# Side-chain edits in a minibinder against a bacterial nucleotidyltransferase

Target nucleotidyltransferase: MTTITLMISILMPHFDGRNTMMNPIRWIQRLENYQKANQRLQNACQQDSYTELERAGLIQMFEFTYELSWKTLKDILNFEGYDAASPRAVIRTSLEAGLVNSDECEQLLTALGKRNLLAHTYDENTSLEAERLILKEYAPLLHTIYTRLKEKSCDIQ

Starting binder, 77 residues: SIPAMKRQRRGLLELAGEVLPKLQAAKAEYKKAIDDGSSEEEVAAKRFTPSLLASWREVTLVYAQDVLNDIKEAEAQ

A model of the two together, with the target as the first chain:
Amino acid sequence: MTTITLMISILMPHFDGRNTMMNPIRWIQRLENYQKANQRLQNACQQDSYTELERAGLIQMFEFTYELSWKTLKDILNFEGYDAASPRAVIRTSLEAGLVNSDECEQLLTALGKRNLLAHTYDENTSLEAERLILKEYAPLLHTIYTRLKEKSCDIQ
Amino acid sequence: SIPAMKRQRRGLLELAGEVLPKLQAAKAEYKKAIDDGSSEEEVAAKRFTPSLLASWREVTLVYAQDVLNDIKEAEAQ
Repeated sequence: MTTITLMISILMPHFDGRNTMMNPIRWIQRLENYQKANQRLQNACQQDSYTELERAGLIQMFEFTYELSWKTLKDILNFEGYDAASPRAVIRTSLEAGLVNSDECEQLLTALGKRNLLAHTYDENTSLEAERLILKEYAPLLHTIYTRLKEKSCDIQ
Repeated sequence: SIPAMKRQRRGLLELAGEVLPKLQAAKAEYKKAIDDGSSEEEVAAKRFTPSLLASWREVTLVYAQDVLNDIKEAEAQ
């Protein structure tokens, strides 16, 4: 912990590793982070082309936003009394609970497999395919999921 | 749980060891190409659009904070 926080502080001097006061409902707190990541990912997807370094950044932004999306679903399920812990179980239970539809569930499960592959990208062809999938399918999916969960948060208030 | 915390800590280690140095390197490579007077083609190949770089940094910070929040909550229980 301390070593990792120090490394981040050196590389990003404005990083504040301390927790701030947040909404008491756990999944709403996570949704706020998902919102921020999703907004930046959608903005990043508006570019017409990507250099190799830009593509690596895009892929990583997708990986982090994807992680935030399924963890938000997990927090909602836990809040509603479901017991799901792994990403696959969370995604399938989200379908059962009505948080996502069948097409979205399938896309999330496919994206999970691709996300795991993307963590070990070895060549330009693999990275170009990842870029295409993110732009065409996965970033729109993550935005759709976010919008639905945002509407759900408003219904609670 | 202990397995969930180990997974979270591994993710944060990857962030610190992989992502943050790559962000700094990308910025430095583009600036160096411009400062060296490299050809238009070389500069374009190293381009890192400032808004994309800012987005990458912001998402990385958001994710890091989210992981730290999970760790702090687990430690508080």

The site is mostly helical. Target A37, A44, G57, M61 and F64 form a largely nonpolar strip, bordered by charged R26, R30, R40 and E54. The binder lays its second helix along this strip, with support from its first. All structures and binding outcomes here are computed, not measured. Each trial edits the template, the best binder so far, and is compared with it.

## Trial 1: D66→I + L68→I

Binder D66 forms a salt bridge with target R30, hydrogen-bonds to N33 and touches target L68. The binder's own L68 rests against target M1, F15 and G17. The pair is predicted to be severely damaging. No reliable pose emerges, so lost polar contacts are only a possible cause.

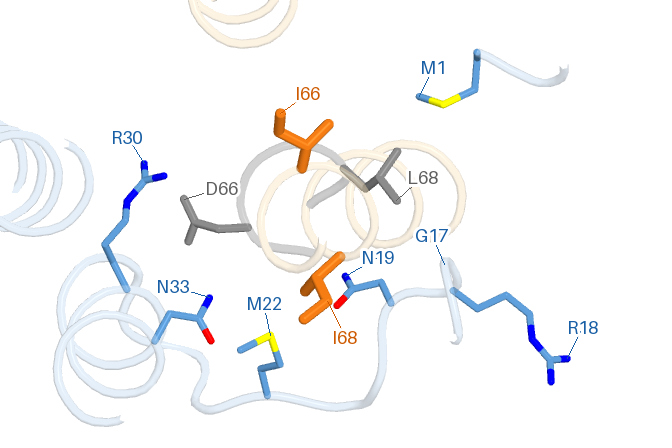
D66→I + L68→I overlaid on the template's pose near target M1, G17, R30 and N33, with old side chains gray, new ones orange and target residues blue. Throughout, dashed lines are the polar contacts of just the one model drawn; the discussion ignores those that don't recur across predictions.

## Trial 2: E58→R + D70→P

Binder E58 lies against target R40, and binder D70 pairs with target R30. These edits are expected to hurt greatly. The binder cannot be placed with confidence. Arginine may repel R40, and proline, lacking a backbone NH, may disrupt the helix.

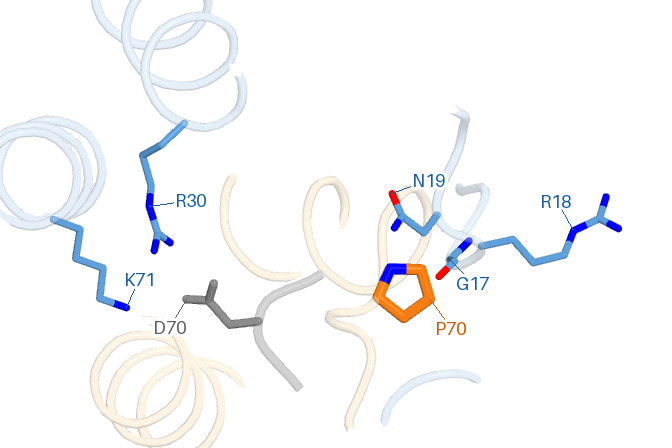
D70→P overlaid on the template's pose near target R30 and K71.

## Trial 3: E58→Q + Q77→W

Binder E58 touches target R40, while the binder's terminal Q77 has no stable partner. The prediction is heavy damage. The pose is uncertain; removing a negative charge beside R40 could matter, but the added tryptophan cannot be excluded.

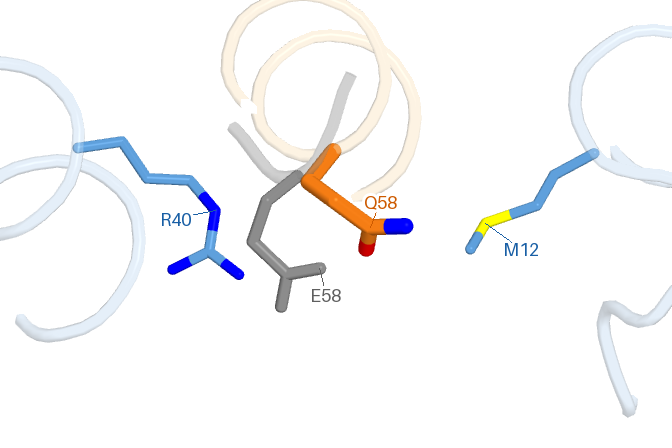
E58→Q with target M12 and R40.

## Trial 4: E29→K + Y63→F

Binder E29 grazes target L53, and binder Y63 sits against target F64 and E67. The pair is predicted to be tolerated, and the template stays. K29 has no lasting contact, whereas F63 keeps both partners, suggesting that the ring suffices for this packing.

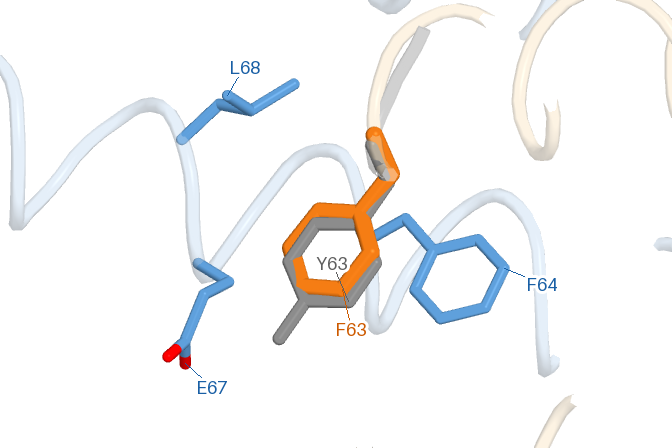
Y63→F with target F64, E67 and L68.

## Trial 5: D66→S + I71→L

Binder D66 engages target R30, N33 and L68, and binder I71 touches target M1. Together the edits are expected to hurt badly. No dependable pose shows whether the lost charge, the reshaped hydrophobic side chain or their combination is responsible.

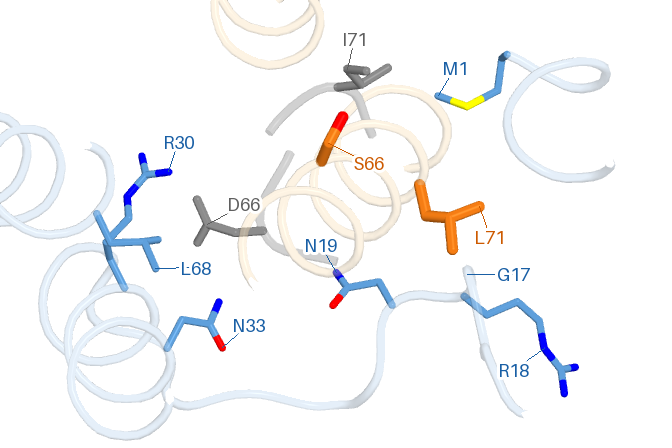
D66→S + I71→L overlaid on the template's pose near target M1, R30, N33 and L68.

## Trial 6: A25→D + N69→D

Binder A25, in the first helix, has no regular contact, and binder N69 only brushes target N19 and N33. The pair is predicted to be advantageous and enters the template.

D25 remains unengaged, while D69 lightly touches target R26 and N33. The pose shifts: binder L12 moves from target I4 to F64, binder L15 and K22 reach target Q60 and L53 respectively, and binder L20 leaves target L11 and M12. This reseating of the first helix may underlie the gain, though neither edit can be credited alone.

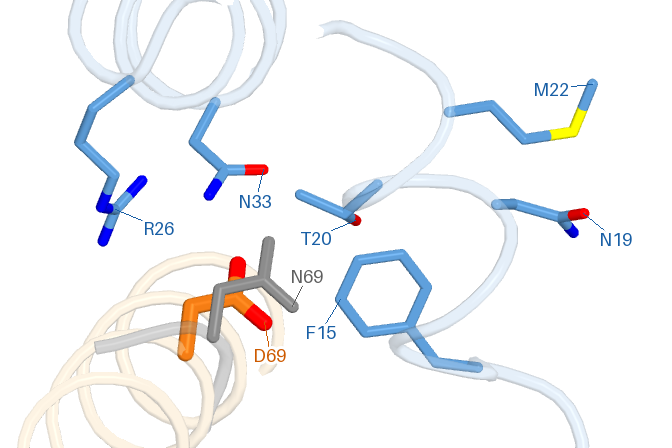
N69→D with target N19, R26 and N33.

## Trial 7: P21→K + D69→N

Binder P21 lacks a steady partner, and binder D69 skims target R26 and N33. Little change is expected, so the template stands. K21 is also unengaged, N69 grazes target N33, and some packing against target F64 and Q60 disappears. The charge at binder position 69 appears dispensable here.

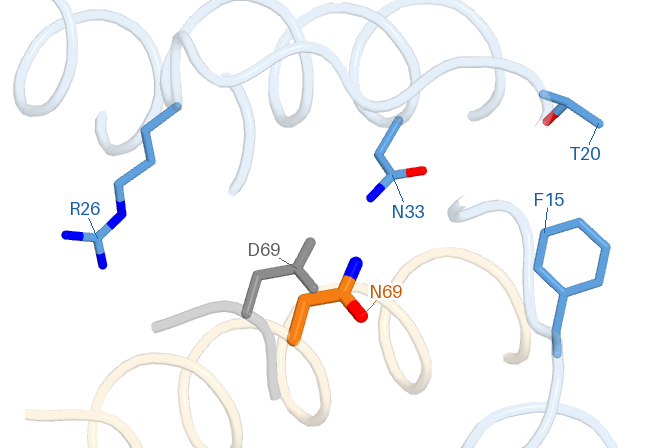
D69→N with target R26 and N33.

## Trial 8: S55→Q + W56→L

Binder S55 touches target R40. Binder W56 covers target L53, A56, G57, Q60 and M61 and hydrogen-bonds to Q60. The combination is predicted to be damaging.

In a shifted pose, Q55 hydrogen-bonds to target R40 and reaches N43 and M61, but L56 loses target L53, A56 and the bond to Q60. A flat ring with a polar NH plausibly suits the surface over glycine better than leucine does, although Q55 may share the blame.

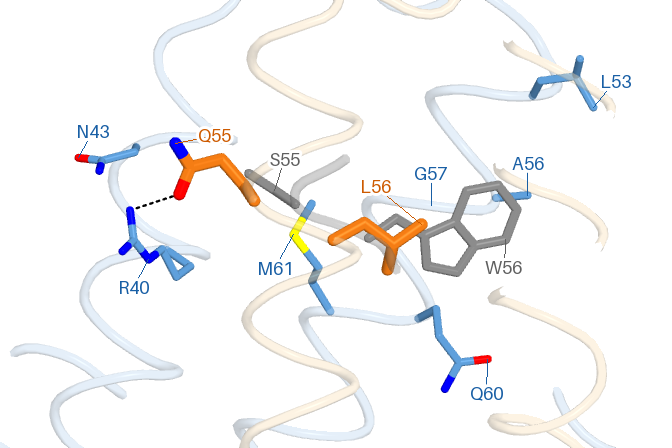
S55→Q + W56→L with target R40, N43, G57, Q60 and M61.

## Trial 9: L13→S + D69→M

Binder L13 has no persistent contact in this template, and binder D69 just reaches target R26 and N33. These edits are expected to hurt substantially. S13 stays unengaged and M69 brushes target Q29 and N33, but the pose moves and the first helix loses contacts with target F64, Q60 and L53. Serine's weaker helix preference might contribute; the edited residues' contacts offer no explanation.

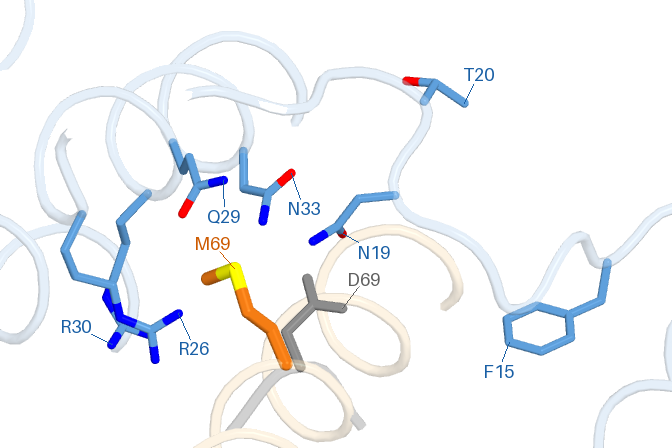
D69→M with target R26, Q29, R30 and N33.

## Trial 10: K46→R + D69→N

Binder K46 has no stable partner, and binder D69 lies at the fringe of target R26 and N33. The pair is expected to help and is carried forward, restoring the starting N69.

R46 makes no steady contact, and N69 grazes target N33. Nearby, binder F48, T49 and L52 gain packing against target Q47, E54 and G57 respectively, though T49 releases Q47. Since D69→N brings no gain in trial 7, an indirect effect of R46 seems likely.

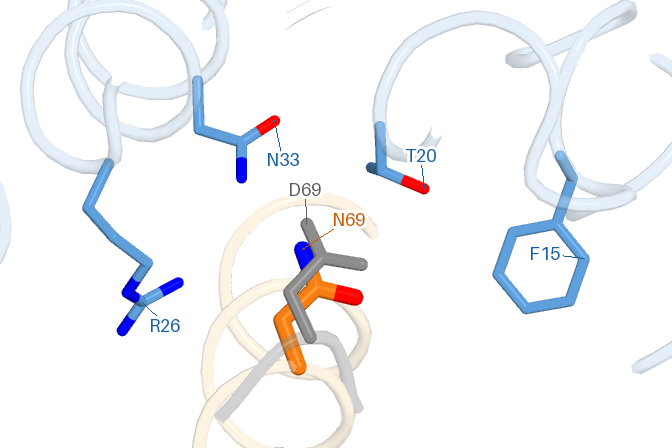
D69→N with target F15, T20, R26 and N33.

## Trial 11: S55→D + K72→T

Binder S55 nestles against target R40 and M61, while binder K72 has no regular contact. The prediction is that these edits hurt. D55 forms a salt bridge with target R40 but leaves M61, and the packing gained in trial 10 is lost. A carboxylate may cost too much to desolvate beside the nonpolar strip, though its effect is not isolated.

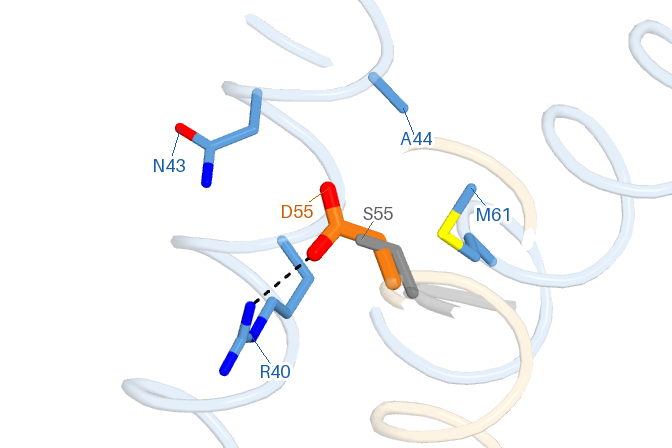
S55→D with target R40, N43, A44 and M61.

## Trial 12: R7→E + P50→V

Neither R7, in the binder's first helix, nor P50, in its second, consistently touches the target. The variant is predicted to be advantageous and becomes the template. Neither new residue makes steady contact, and binder T49 loses a backbone hydrogen bond to target E54, so contacts do not explain the gain. Replacing proline may steady the helix, or the charge reversal may complement the site's arginines.

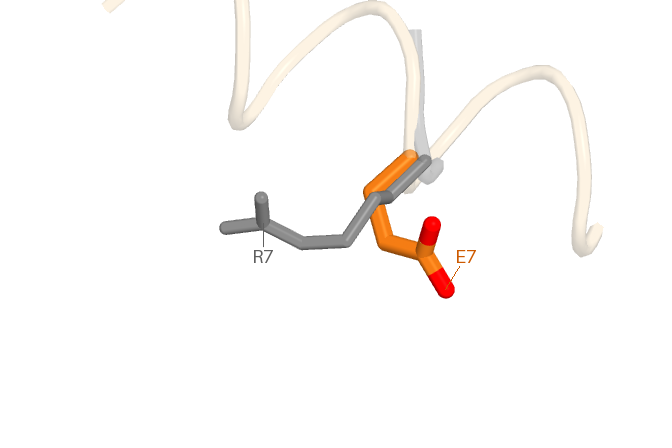
R7→E, with no target residue near enough to draw.

## Trial 13: W56→H + V62→T

Binder W56 spans target L53, A56, G57, Q60 and M61, and binder V62 meets target N33 and K36. The edits are predicted to be tolerated but are not kept. H56 retains target G57, Q60 and M61, including the hydrogen bond to Q60, and T62 keeps both partners. Set beside the leucine variant, this suggests that a hydrogen-bonding ring matters more than bulk.

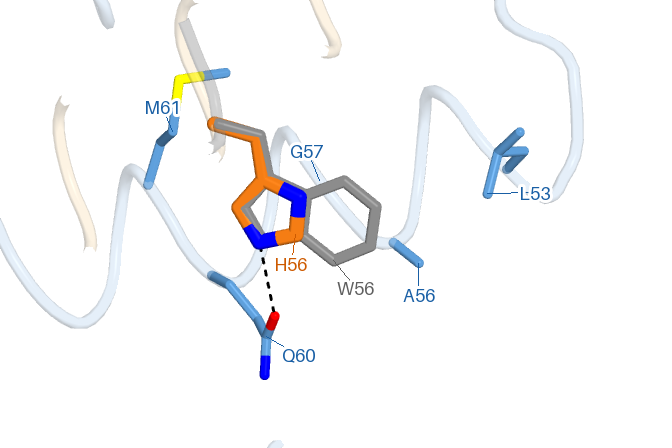
W56→H with target L53, A56, G57, Q60 and M61.

## Trial 14: F48→T + L53→W

Binder F48 lies among target A44, Q47, Y50 and E54, and binder L53 faces target L53. This pair is expected to hurt. T48 keeps only target Q47, W53 adds target E54, and binder L52 loses target A44 and G57. Threonine probably underfills the space left by phenylalanine, although the tryptophan could also displace its neighbors.

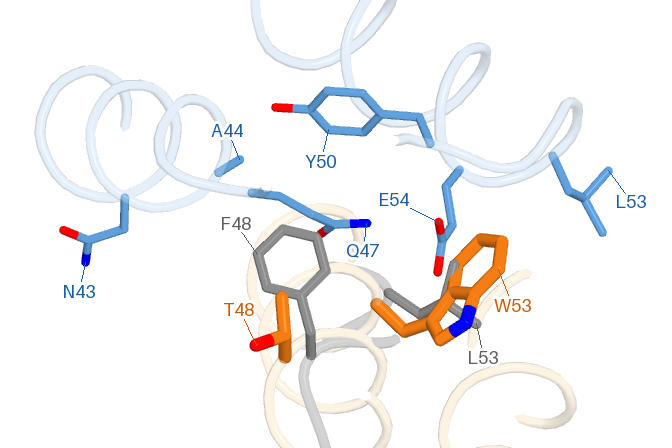
F48→T + L53→W with target A44, Q47, Y50, L53 and E54.

## Trial 15: D66→S + N69→Q

Binder D66 holds its salt bridge to target R30 and hydrogen bond to N33, while binder N69 skims target R26 and N33. The predicted effect is neutral, leaving the template unchanged.

S66 hydrogen-bonds to target R30 through side chain and backbone, Q69 has no steady partner, and binder D70 loses its bridge to target R26. Serine can evidently stand in here, so the damage in trial 5 may reflect I71→L or the earlier template.

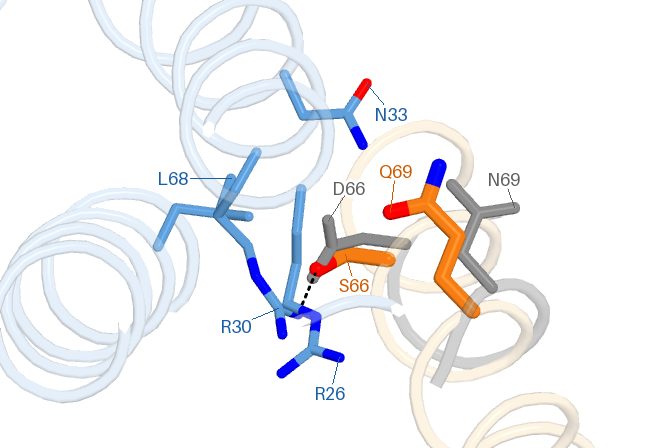
D66→S + N69→Q with target R26, R30, N33 and L68.

## Trial 16: L52→M + N69→Q

Binder L52 contacts target A44, Y50, E54, G57 and M61, and binder N69 brushes target R26 and N33. The edits are expected neither to help nor to hurt, and are not adopted. M52 exchanges target G57 for L58, and Q69 settles against target R26. This patch seems to accept either hydrophobic side chain at binder position 52.

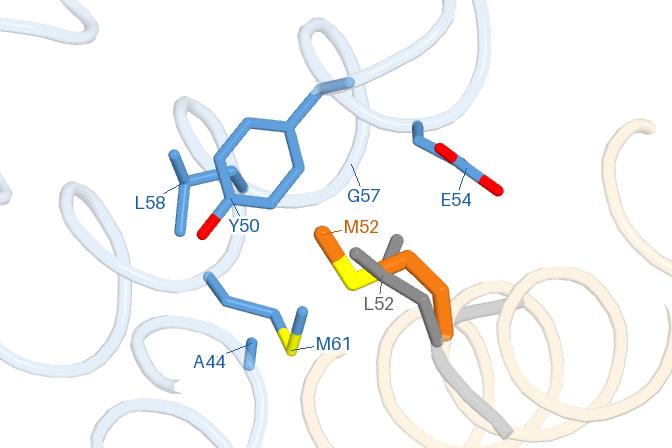
L52→M with target A44, Y50, E54, G57, L58 and M61.

## Final design: R7→E + A25→D + K46→R + P50→V

The best design, from trial 12: SIPAMKEQRRGLLELAGEVLPKLQDAKAEYKKAIDDGSSEEEVAARRFTVSLLASWREVTLVYAQDVLNDIKEAEAQ

It is predicted to be far better than the start, with a confidently modelled interface, yet none of its four changed side chains steadily touches the target.

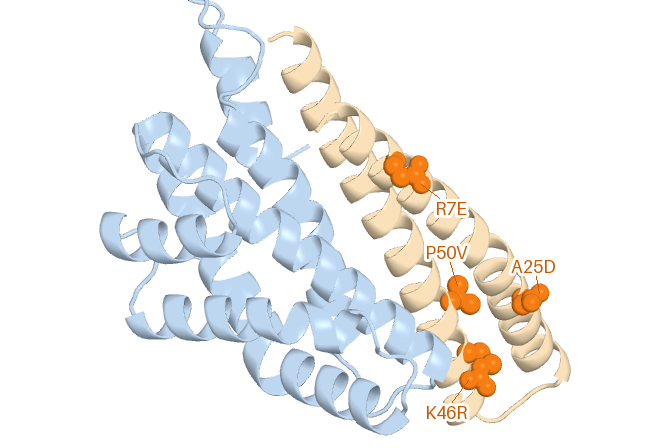
The final complex, with the target pale blue, the binder pale orange and side chains that differ from the start as orange spheres.

## What the predictions favor

The predictions favor a helix that covers the target's nonpolar strip. On the binder, this means an aromatic residue at 48, leucine or methionine at 52, a small neutral residue at 55, and a hydrogen-bonding ring at 56 facing target Q60. Binder V59, T60 and an aromatic ring at 63 surround target F64, joined by binder L12 and L15.

Along the edge, acidic binder residues are favored opposite target arginines: E58 for R40, D66 and D70 for R30, and D70 and E73 for R26. Serine can serve at binder position 66, depending on context.

With the caution that all edits come in pairs, the predictions argue against removing the charge at binder position 58, putting proline at 70, shrinking 48, enlarging 55 or placing leucine at 56. A new salt bridge or hydrogen bond need not help when neighboring packing is lost, and positions outside the interface deserve attention too.